An antibody Fv against a macro domain protein from Bacillota

The target is a macro domain protein from Bacillota, and the sequence shown may be one domain of it.
Target sequence: MGYSMVKGNITDLKADIIVNASNGIGYMGGTIGRFFQLNGVAESIHYVTEGKVEKEAKIAAKKNKYLPRFLCGHKPGEIFITGAGNLNASYIVHAVTMHYPGMSANIDIVKILLPKILFKSRELNAKSLVLPLLGTGTGRIPKNEIIKLYEDFFTDINDIDIIVSYI
Starting antibody Fv, heavy and light variable chains, each numbered sequentially: VH: EVQLVESGGGLVQPKGSLKLSCATSGFDSGRPRDHWVRQAPGKDLEWVARISGGVPRQATYYAASVKDRITISRDDSQSMLYLEMNSLRSEDTAMYYCVRKNFNENSEFDRFWGQGTTLTVSS VL: EIQMTQTTSSLSASLGDRVTISCRASQDVFIMLNWYQQQPDGAVKLLIYYWDDLASGVPSRFSGSGSGTDYSLTITNLEQEDIATYFCQQYFRARRTFGGGTKLEIK

Structure prediction before any mutation:
């Protein structure tokens, strides 16, 4: 029951919810990333959705109408939702592992994000959820630590099919 | 102002049926998640059922103690939440509360509770 | 199923006191824990969610703490309106469960 692991690009999978490894300002690759698939979960989503998801994410990160997005936005440990563009999902749940692109991640932040992802998935009546190994790419958390955390957290979850995507 | 008002409680014979209602007002037009929670006299609070609706789908969940005897439903056009209870037993005697969280609220949890309505199953 | 235990069923304290109410889960609930206040008239409201976040409109004299299986609710500067029964609730499993409650009385 718990969860399954699937090697592959998260954008090729079908689920009610796909989780993005997000930063606080909603950057997923910009103009260049629309034409060249950059490395990363966010960048893959951005490329496949032709920037439509990033557009929504940047709007969500504009938390103050008087400040530029760079000076506001989401803090690590927050989540937010966008549509999924042409991906085979109903929503993308963006899990903020770092405030600015390229910063390191902290496993304690992932420990806070998993409950929020699970709760939101249940709010949305999801029967399936695909998530990456959060914080392991540019966030530099060792994969084995995240895999252990996911094992501890997801093993007893039986109301949602959990799929962990890795490359 | 947000309000939840339960009604439909009363005295019922064992194996009887009853439908509890919860009128909701003051909420935005989101797709809220609604619960029924009960408390028997002198006992713990017990979660009974949940209903959430919309995209990707509407779903219902029930506590094991009441599964197959109880149906939660919601009529968004009338702003009503329902709990239909069949094959009532003496252990179903309790105060019943409806509980709502709006889909779009910043608060993540069950924020609004009604005042409750009492169901008594004679035996 | 996750059983929630509040070993103290009743507490007495004086106005202005600090009180702490404990809650233990039968297994790790990964901070997916709420605290509720039930007034003597039966009205129930959420106080704390995600173990330590205050619900809207809740005075800052309420706070939550804990991790894993052990959680606590602390009330400082106890006031007359705080006479109530306090329940913890886990929502890690889809089948939510509540603690047995702790009734707080003013001496």
């Amino acid at each position: 029951m718990g969860y399954s692991m699937v090697k592959g690009n998260i954008t090729d999978l079908k689920a009610d919810i796909i989780v993005n490894a997000s930063n606080g300002i909603g950057y997923m690759g910009g103009t260049i990333g629309r034409f060249f698939q950059l490395n990363g979960v966010a960048e893959s989503i951005h490329y496949v959705t032709e920037g439509k998801v990033e557009k929504e994410a940047k709007i969500a990160a504009k938390k103050n109408k008087y400040l530029p997005r760079f000076l506001c936005g989401h803090k690590p440990g927050e989540i937010f939702i966008t549509g999924a563009g042409n991906l085979n999902a109903s929503y993308i749940v963006h899990a903020v592992t770092m405030h600015y692109p390229g910063m390191s991640a902290n496993i304690d932040i992932v420990k806070i994000l998993l409950p929020k992802i699970l709760f939101k998935s249940r709010e949305l009546n999801a029967k399936s959820l695909v998530l990456p190994l959060l914080g392991t790419g540019t966030g530099r958390i060792p994969k084995n630590e995240i895999i252990k955390l996911y094992e501890d957290f997801f093993t007893d979850i039986n109301d949602i099919d959990i799929i962990v995507s890795y490359i | 102002e947000v309000q939840l008002v339960e009604s439909g409680g009363g005295l019922v014979q064992p194996k009887g049926s009853l439908k509890l209602s919860c009128a909701t007002s003051g909420f935005d037009s989101g797709r809220p998640r609604d619960h029924w929670v009960r408390q028997a006299p002198g006992k713990d609070l017990e979660w009974v059922a949940r209903i959430s609706g919309g995209v990707p789908r509407q779903a219902t969940y029930y506590a094991a103690s009441v599964k197959d005897r109880i149906t939660i439903s919601r009529d968004d056009s009338q702003s009503m939440l329902y709990l239909e209870m069949n094959s009532l037993r003496s252990e179903d005697t309790a105060m019943y509360y409806c509980v709502r969280k709006n889909f779009n609220e910043n608060s993540e949890f069950d924020r609004f509770w009604g005042q409750g309505t009492t169901l008594t199953v004679s035996s | 199923e996750i059983q929630m235990t509040q070993t103290t069923s009743s507490l007495s304290a004086s106005l202005g006191d600090r009180v702490t109410i404990s809650c233990r889960a039968s297994q790790d609930v990964f901070i997916m824990l709420n605290w509720y206040q039930q007034q003597p008239d039966g009205a129930v409201k959420l106080l704390i969610y995600y173990w330590d976040d205050l619900a809207s409109g809740v005075p800052s004299r309420f706070s939550g703490s804990g991790s894993g299986t052990d959680y606590s609710l602390t009330i400082t500067n106890l006031e007359q309106e705080d006479i109530a029964t306090y329940f913890c609730q886990q929502y890690f499993r889809a089948r939510r469960t509540f603690g047995g409650g702790t009734k707080l009385e003013i001496k």
Every structure and binding effect described here is inferred by computation; none has been observed in an experiment.

Q: The first parent is the starting Fv. What happens in the mutant heavy P56L + heavy F109Q + light R93S, which changes CDR-H2, CDR-H3 and CDR-L3?

A: The modelled interaction gets stronger, and this mutant becomes the parent. Heavy P56 touches target D16, L124 and N125; L56 reaches D16, S90, Y91, L124 and A126. The other two mutations give up contacts: Q109 loses F109's hold on target F119, and S93 loses R93's salt bridge with target D156. The broader nonpolar contact of L56 probably helps, but the three mutations are not separated.

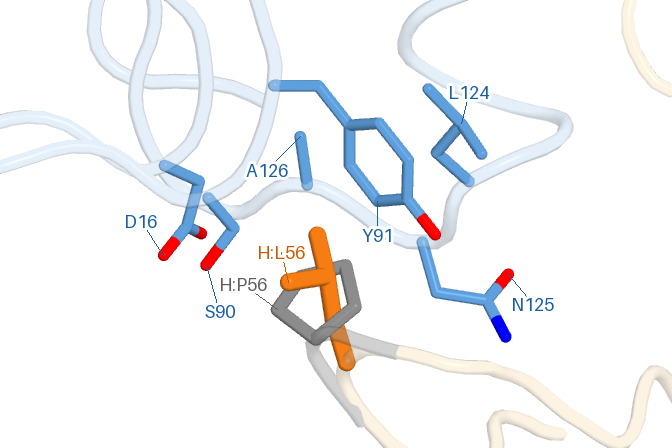
Close-up of heavy P56L, with the old side chain in gray, the new one in orange and target residues D16, S90, Y91, L124, N125 and A126 in blue. Each close-up shows one of several predicted models, with close polar atoms joined by dashes; the discussion ignores those that don't recur across predictions.

Q: How does the parent respond to heavy S52Y + heavy E105P, one mutation in CDR-H2 and one in CDR-H3?

A: The modelled interaction gets weaker, so the parent stays. S52 hydrogen-bonds to target N125 through both its backbone and its side chain. Y52 loses both bonds and only grazes E123 and N125. P105 settles against target I81, which E105 hardly met. The lost bonds to N125 may explain the drop, though the pair cannot show which mutation is responsible.

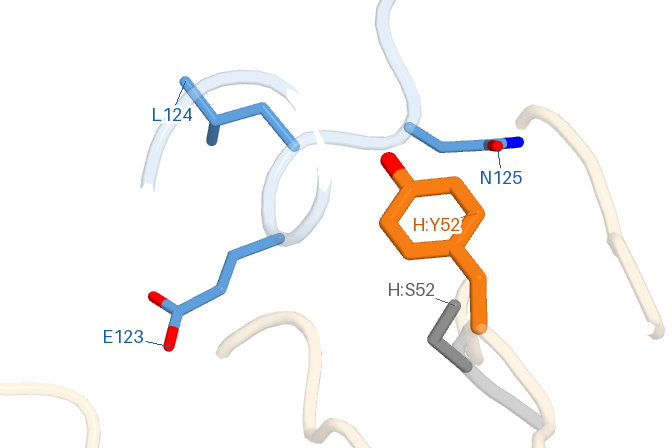
Close-up of heavy S52Y, with target residues E123, L124 and N125.

Q: What does heavy S52Y do when it is paired instead with light F30W, in CDR-L1?

A: Here the modelled interaction gets far stronger, and the mutant becomes the parent. This time Y52 lies against target R122, E123 and N125 and keeps a backbone hydrogen bond to N125. Light W30 holds F30's contacts with target D152 and F153 and adds L149. Two larger aromatic side chains likely bury more surface, but their shares cannot be divided. Y52 evidently depends on its company, since it also appears in the weaker mutant with P105.

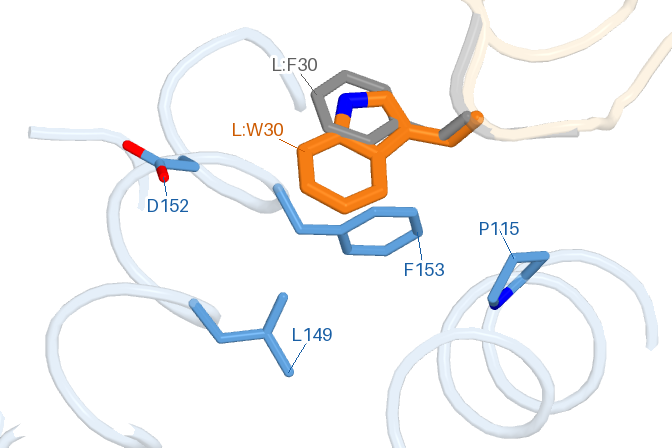
Close-up of light F30W, with target residues P115, L149, D152 and F153.

Q: Heavy K101 and heavy R111 both lie in CDR-H3. What follows from heavy K101R + heavy R111E?

A: The modelled interaction gets stronger again, and this mutant is the new parent. The direct contacts do not explain why: R101 stays against target F119 but loses K101's salt bridge with E123, and residue 111 meets no target residue before or after. The gains lie nearby, where heavy E105 now forms a backbone-to-backbone hydrogen bond with target I81 and heavy N106 a backbone hydrogen bond to K120. A better-settled loop is a possible reason, no more.

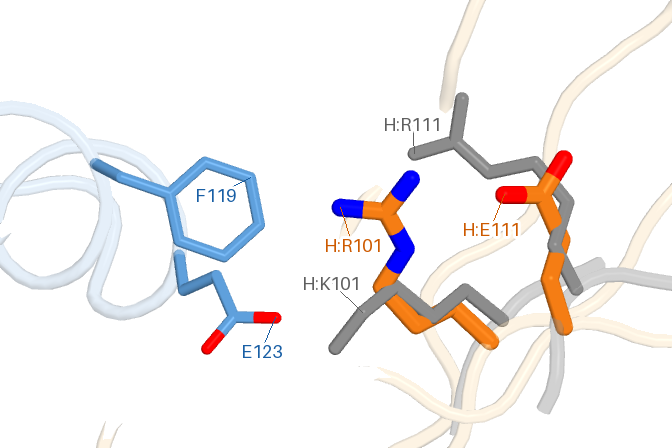
Close-up of heavy K101R and heavy R111E, with target residues F119 and E123.

Q: What becomes of the parent with heavy L56I + heavy F103Y + light W30R?

A: The modelled interaction gets far weaker, and the parent is kept. In CDR-H3, F103 rests against target I81, K120, E123 and L124, while Y103 makes only slight contact with K120 and E123. I56 keeps most of L56's contacts but loses Y91. R30 trades W30's contacts with L149 and D152 for side-chain hydrogen bonds to the backbone of D152, F153 and T155. Tyrosine's polar hydroxyl may suit the nonpolar surface at I81 and L124 poorly, but three mutations share the result.

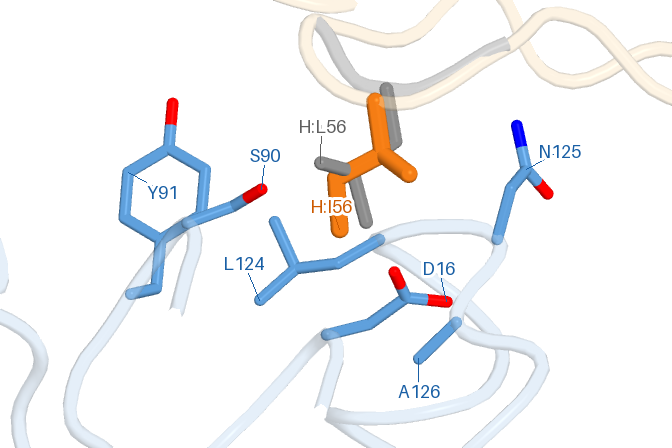
Close-up of heavy L56I, with target residues D16, S90, Y91, L124, N125 and A126.

Q: And with heavy F103M + light S93W, which pairs that CDR-H3 position with one in CDR-L3?

A: Once more the modelled interaction gets far weaker, and the parent remains. M103 keeps only E123 of F103's four target contacts. Light W93 gains a contact with target D156, where S93 had little more than a brush with R122. Methionine is nonpolar but has no aromatic ring, which may be why it fills this place less well; W93 could also contribute to the loss.

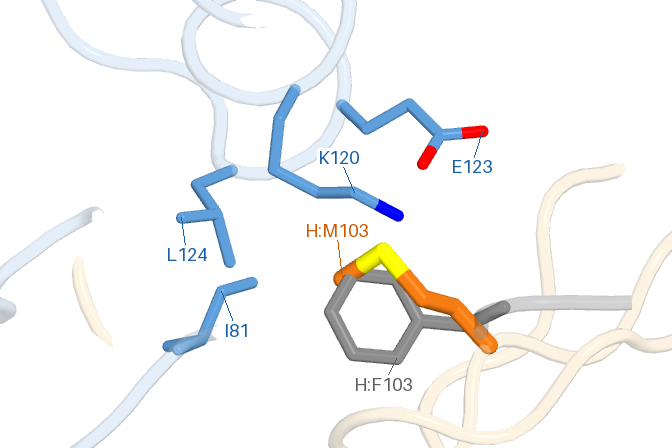
Close-up of heavy F103M, with target residues I81, K120, E123 and L124.

Q: Does the parent change with heavy N106S + light I31D, in CDR-H3 and CDR-L1?

A: The modelled interaction stays about the same, and the parent is retained. The contacts alone would suggest a loss: S106 gives up N106's backbone hydrogen bond to target K120, and D31 leaves I31's nonpolar neighbors I112 and P115. Light Y50 gains a side-chain hydrogen bond to the backbone of I112, which may offset part of this.

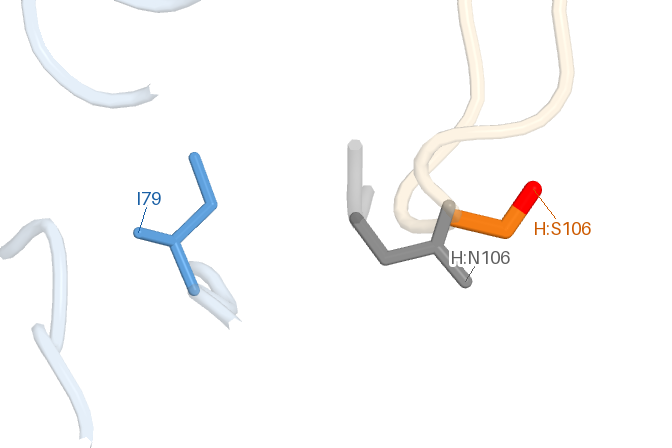
Close-up of heavy N106S, with target residue I79.

Q: What is the effect of heavy S107A + light Q27R?

A: There is little difference in the modelled interaction, so the parent holds. In CDR-H3, A107 keeps S107's contact with target K116 and adds I79. In CDR-L1, R27 forms a salt bridge with target D156, as opposite charges allow. Meanwhile heavy F103 and heavy E105 lose their contact with I81, which may cancel the gain.

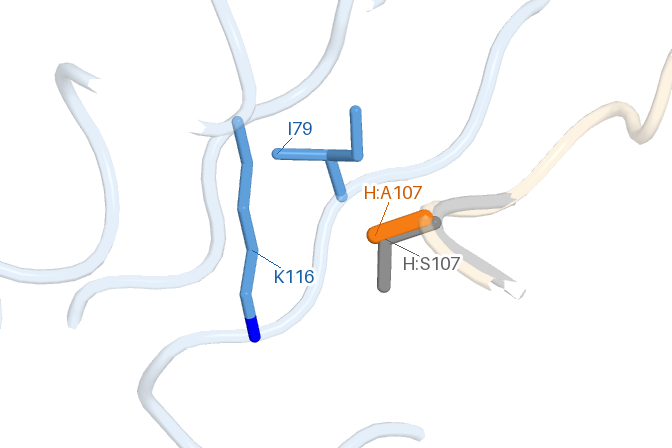
Close-up of heavy S107A, with target residues I79 and K116.

Q: How does the parent fare with heavy S107D + light F92Y?

A: The modelled interaction is essentially unchanged, and the parent stays. D107 forms a salt bridge with target K116 and also touches I79. In CDR-L3, Y92 keeps F92's contacts with L118, F153 and I157 and its backbone hydrogen bond to R122, then adds a side-chain hydrogen bond to the backbone of F153. The contacts do not explain why these additions bring no predicted gain; perhaps the new polar groups pay a price in losing water.

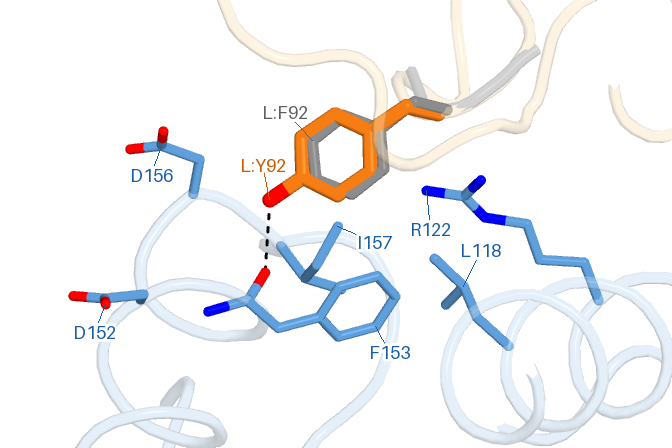
Close-up of light F92Y, with target residues L118, R122, D152, F153, D156 and I157.

Q: Light M32 and light F92 both touch target L118. What does the double mutant light M32W + light F92W do?

A: The modelled interaction gets far weaker, and the parent is kept. No dependable placement of this mutant on the target emerges, so its new contacts cannot be read. In the parent, M32 touches P115, L118 and F119, and F92 touches L118, F153 and I157. Two bulky tryptophans may be too large for this shared space, though either one alone could be the cause.

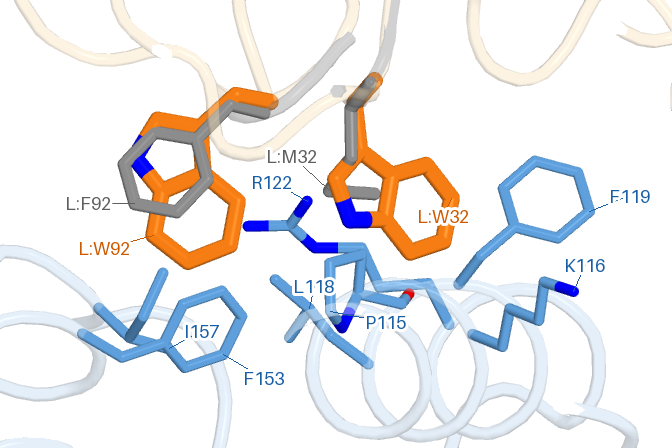
Close-up of light F92W and light M32W, with the mutant laid onto the earlier design's pose and target residues P115, K116, L118, F119, R122, F153 and I157.

Q: What happens with heavy L56V + heavy A59P, both in CDR-H2?

A: The modelled interaction gets weaker, and the parent remains. V56 loses all of L56's target contacts, while P59 still touches N125. Nearby, heavy Y52 loses its backbone hydrogen bond to N125, and heavy R57 loses its side-chain bond to the N125 backbone. Valine's shorter side chain may not reach the surface, but the proline could also have shifted the loop.

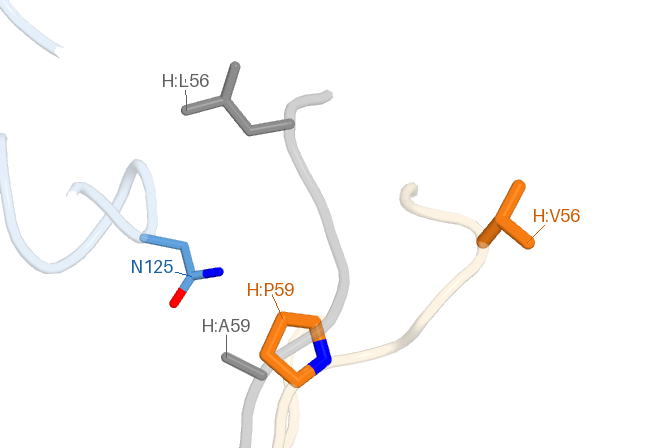
Close-up of heavy L56V and heavy A59P, with the old binder laid onto the new pose and target residue N125.

Q: Light F92Y returns, now with light R96W, also in CDR-L3. What is the result?

A: The modelled interaction holds level, and so does the parent. Y92 loses L118 but keeps F153 and I157, touches D156 and again bonds through its side chain to the F153 backbone. R96 has only marginal contact with F119, and W96 has none, so position 96 probably has little direct part in binding.

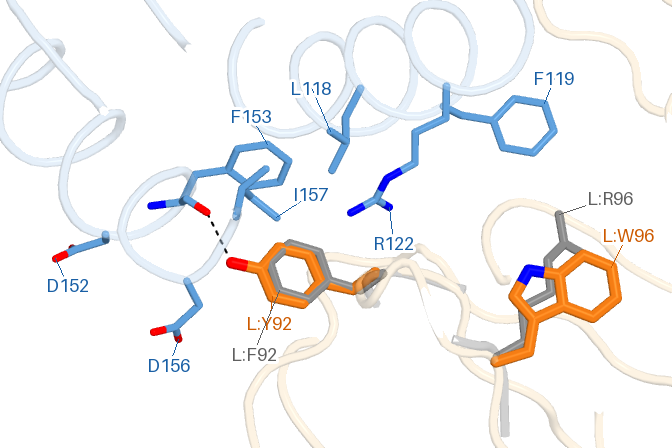
Close-up of light F92Y and light R96W, with target residues L118, F119, R122, D152, F153, D156 and I157.

Q: What does the triple mutant heavy Y52K + heavy R57G + light F92R do?

A: The modelled interaction gets far weaker, and the parent stays. G57 abandons R57's salt bridge with target D16 and its hydrogen bonds to N125. K52 still bonds to N125 but leaves R122 and E123. R92 gains a salt bridge with D156 yet loses L118. Glycine has no side chain to pair with D16, a likely part of the loss, but the three mutations are not separated.

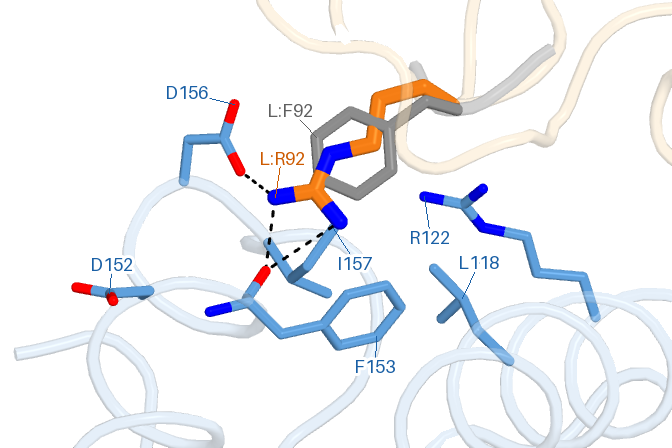
Close-up of light F92R, with target residues L118, R122, D152, F153, D156 and I157.

Q: And heavy F103K + light Y91F?

A: The modelled interaction gets far weaker, and the parent is not replaced. K103 loses every target contact that F103 makes. Light F91 keeps Y91's contact with F119 and its backbone hydrogen bond to R122, so suspicion falls mainly on K103, whose charge suits nonpolar I81 and L124 poorly.

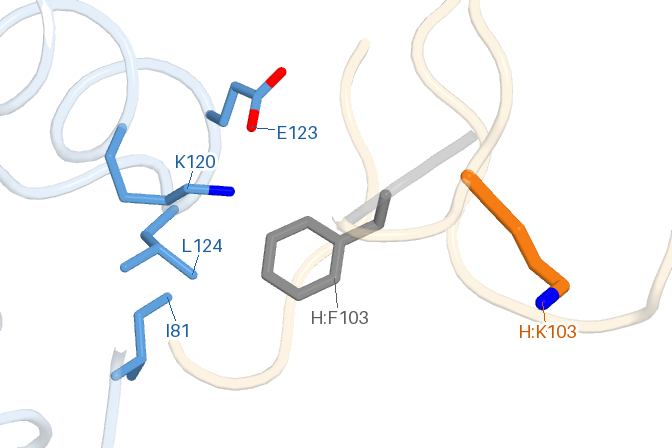
Close-up of heavy F103K, with target residues I81, K120, E123 and L124.

Q: Which design is the overall best?

A: It is the parent that first appeared with heavy K101R + heavy R111E. It also carries heavy S52Y, heavy P56L, heavy F109Q, light F30W and light R93S, and its modelled interaction is far stronger than that of the starting Fv.
Final antibody Fv, heavy and light variable chains: VH: EVQLVESGGGLVQPKGSLKLSCATSGFDSGRPRDHWVRQAPGKDLEWVARIYGGVLRQATYYAASVKDRITISRDDSQSMLYLEMNSLRSEDTAMYYCVRRNFNENSEQDEFWGQGTTLTVSS VL: EIQMTQTTSSLSASLGDRVTISCRASQDVWIMLNWYQQQPDGAVKLLIYYWDDLASGVPSRFSGSGSGTDYSLTITNLEQEDIATYFCQQYFSARRTFGGGTKLEIK

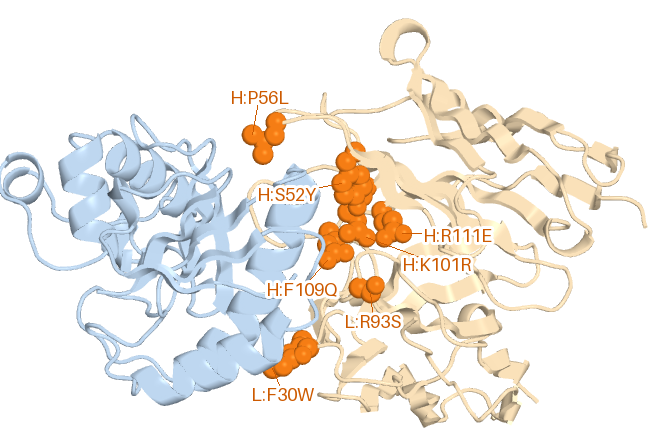
The whole final complex, with the target in pale blue, the binder in pale orange and the side chains that differ from the start as orange spheres.

Q: What does this target want from a binder?

A: The predictions favor a nonpolar aromatic side chain at heavy 103, against target I81 and L124: tyrosine, methionine and lysine all appear there in far weaker mutants, though never alone. At heavy 56 they favor leucine, which reaches from D16 to A126; valine and isoleucine occur only in weaker mutants, again with companions. Heavy R57 is worth keeping for its charge pairing with D16 and its bonds to N125. Tyrosine at heavy 52 and tryptophan at light 30 look good together, but Y52 is no guarantee by itself.

Light 92 accepts phenylalanine or tyrosine, while tryptophan and arginine there are risky, as is tryptophan at light 32. Heavy 106 and 107 and light 27, 31 and 96 tolerate the changes tried. What to avoid, on these predictions, is giving up nonpolar contact at heavy 103 or 56 and crowding the light chain's pocket around L118. An added salt bridge at the edge, as at light 27 or heavy 107, is not expected to strengthen binding by itself.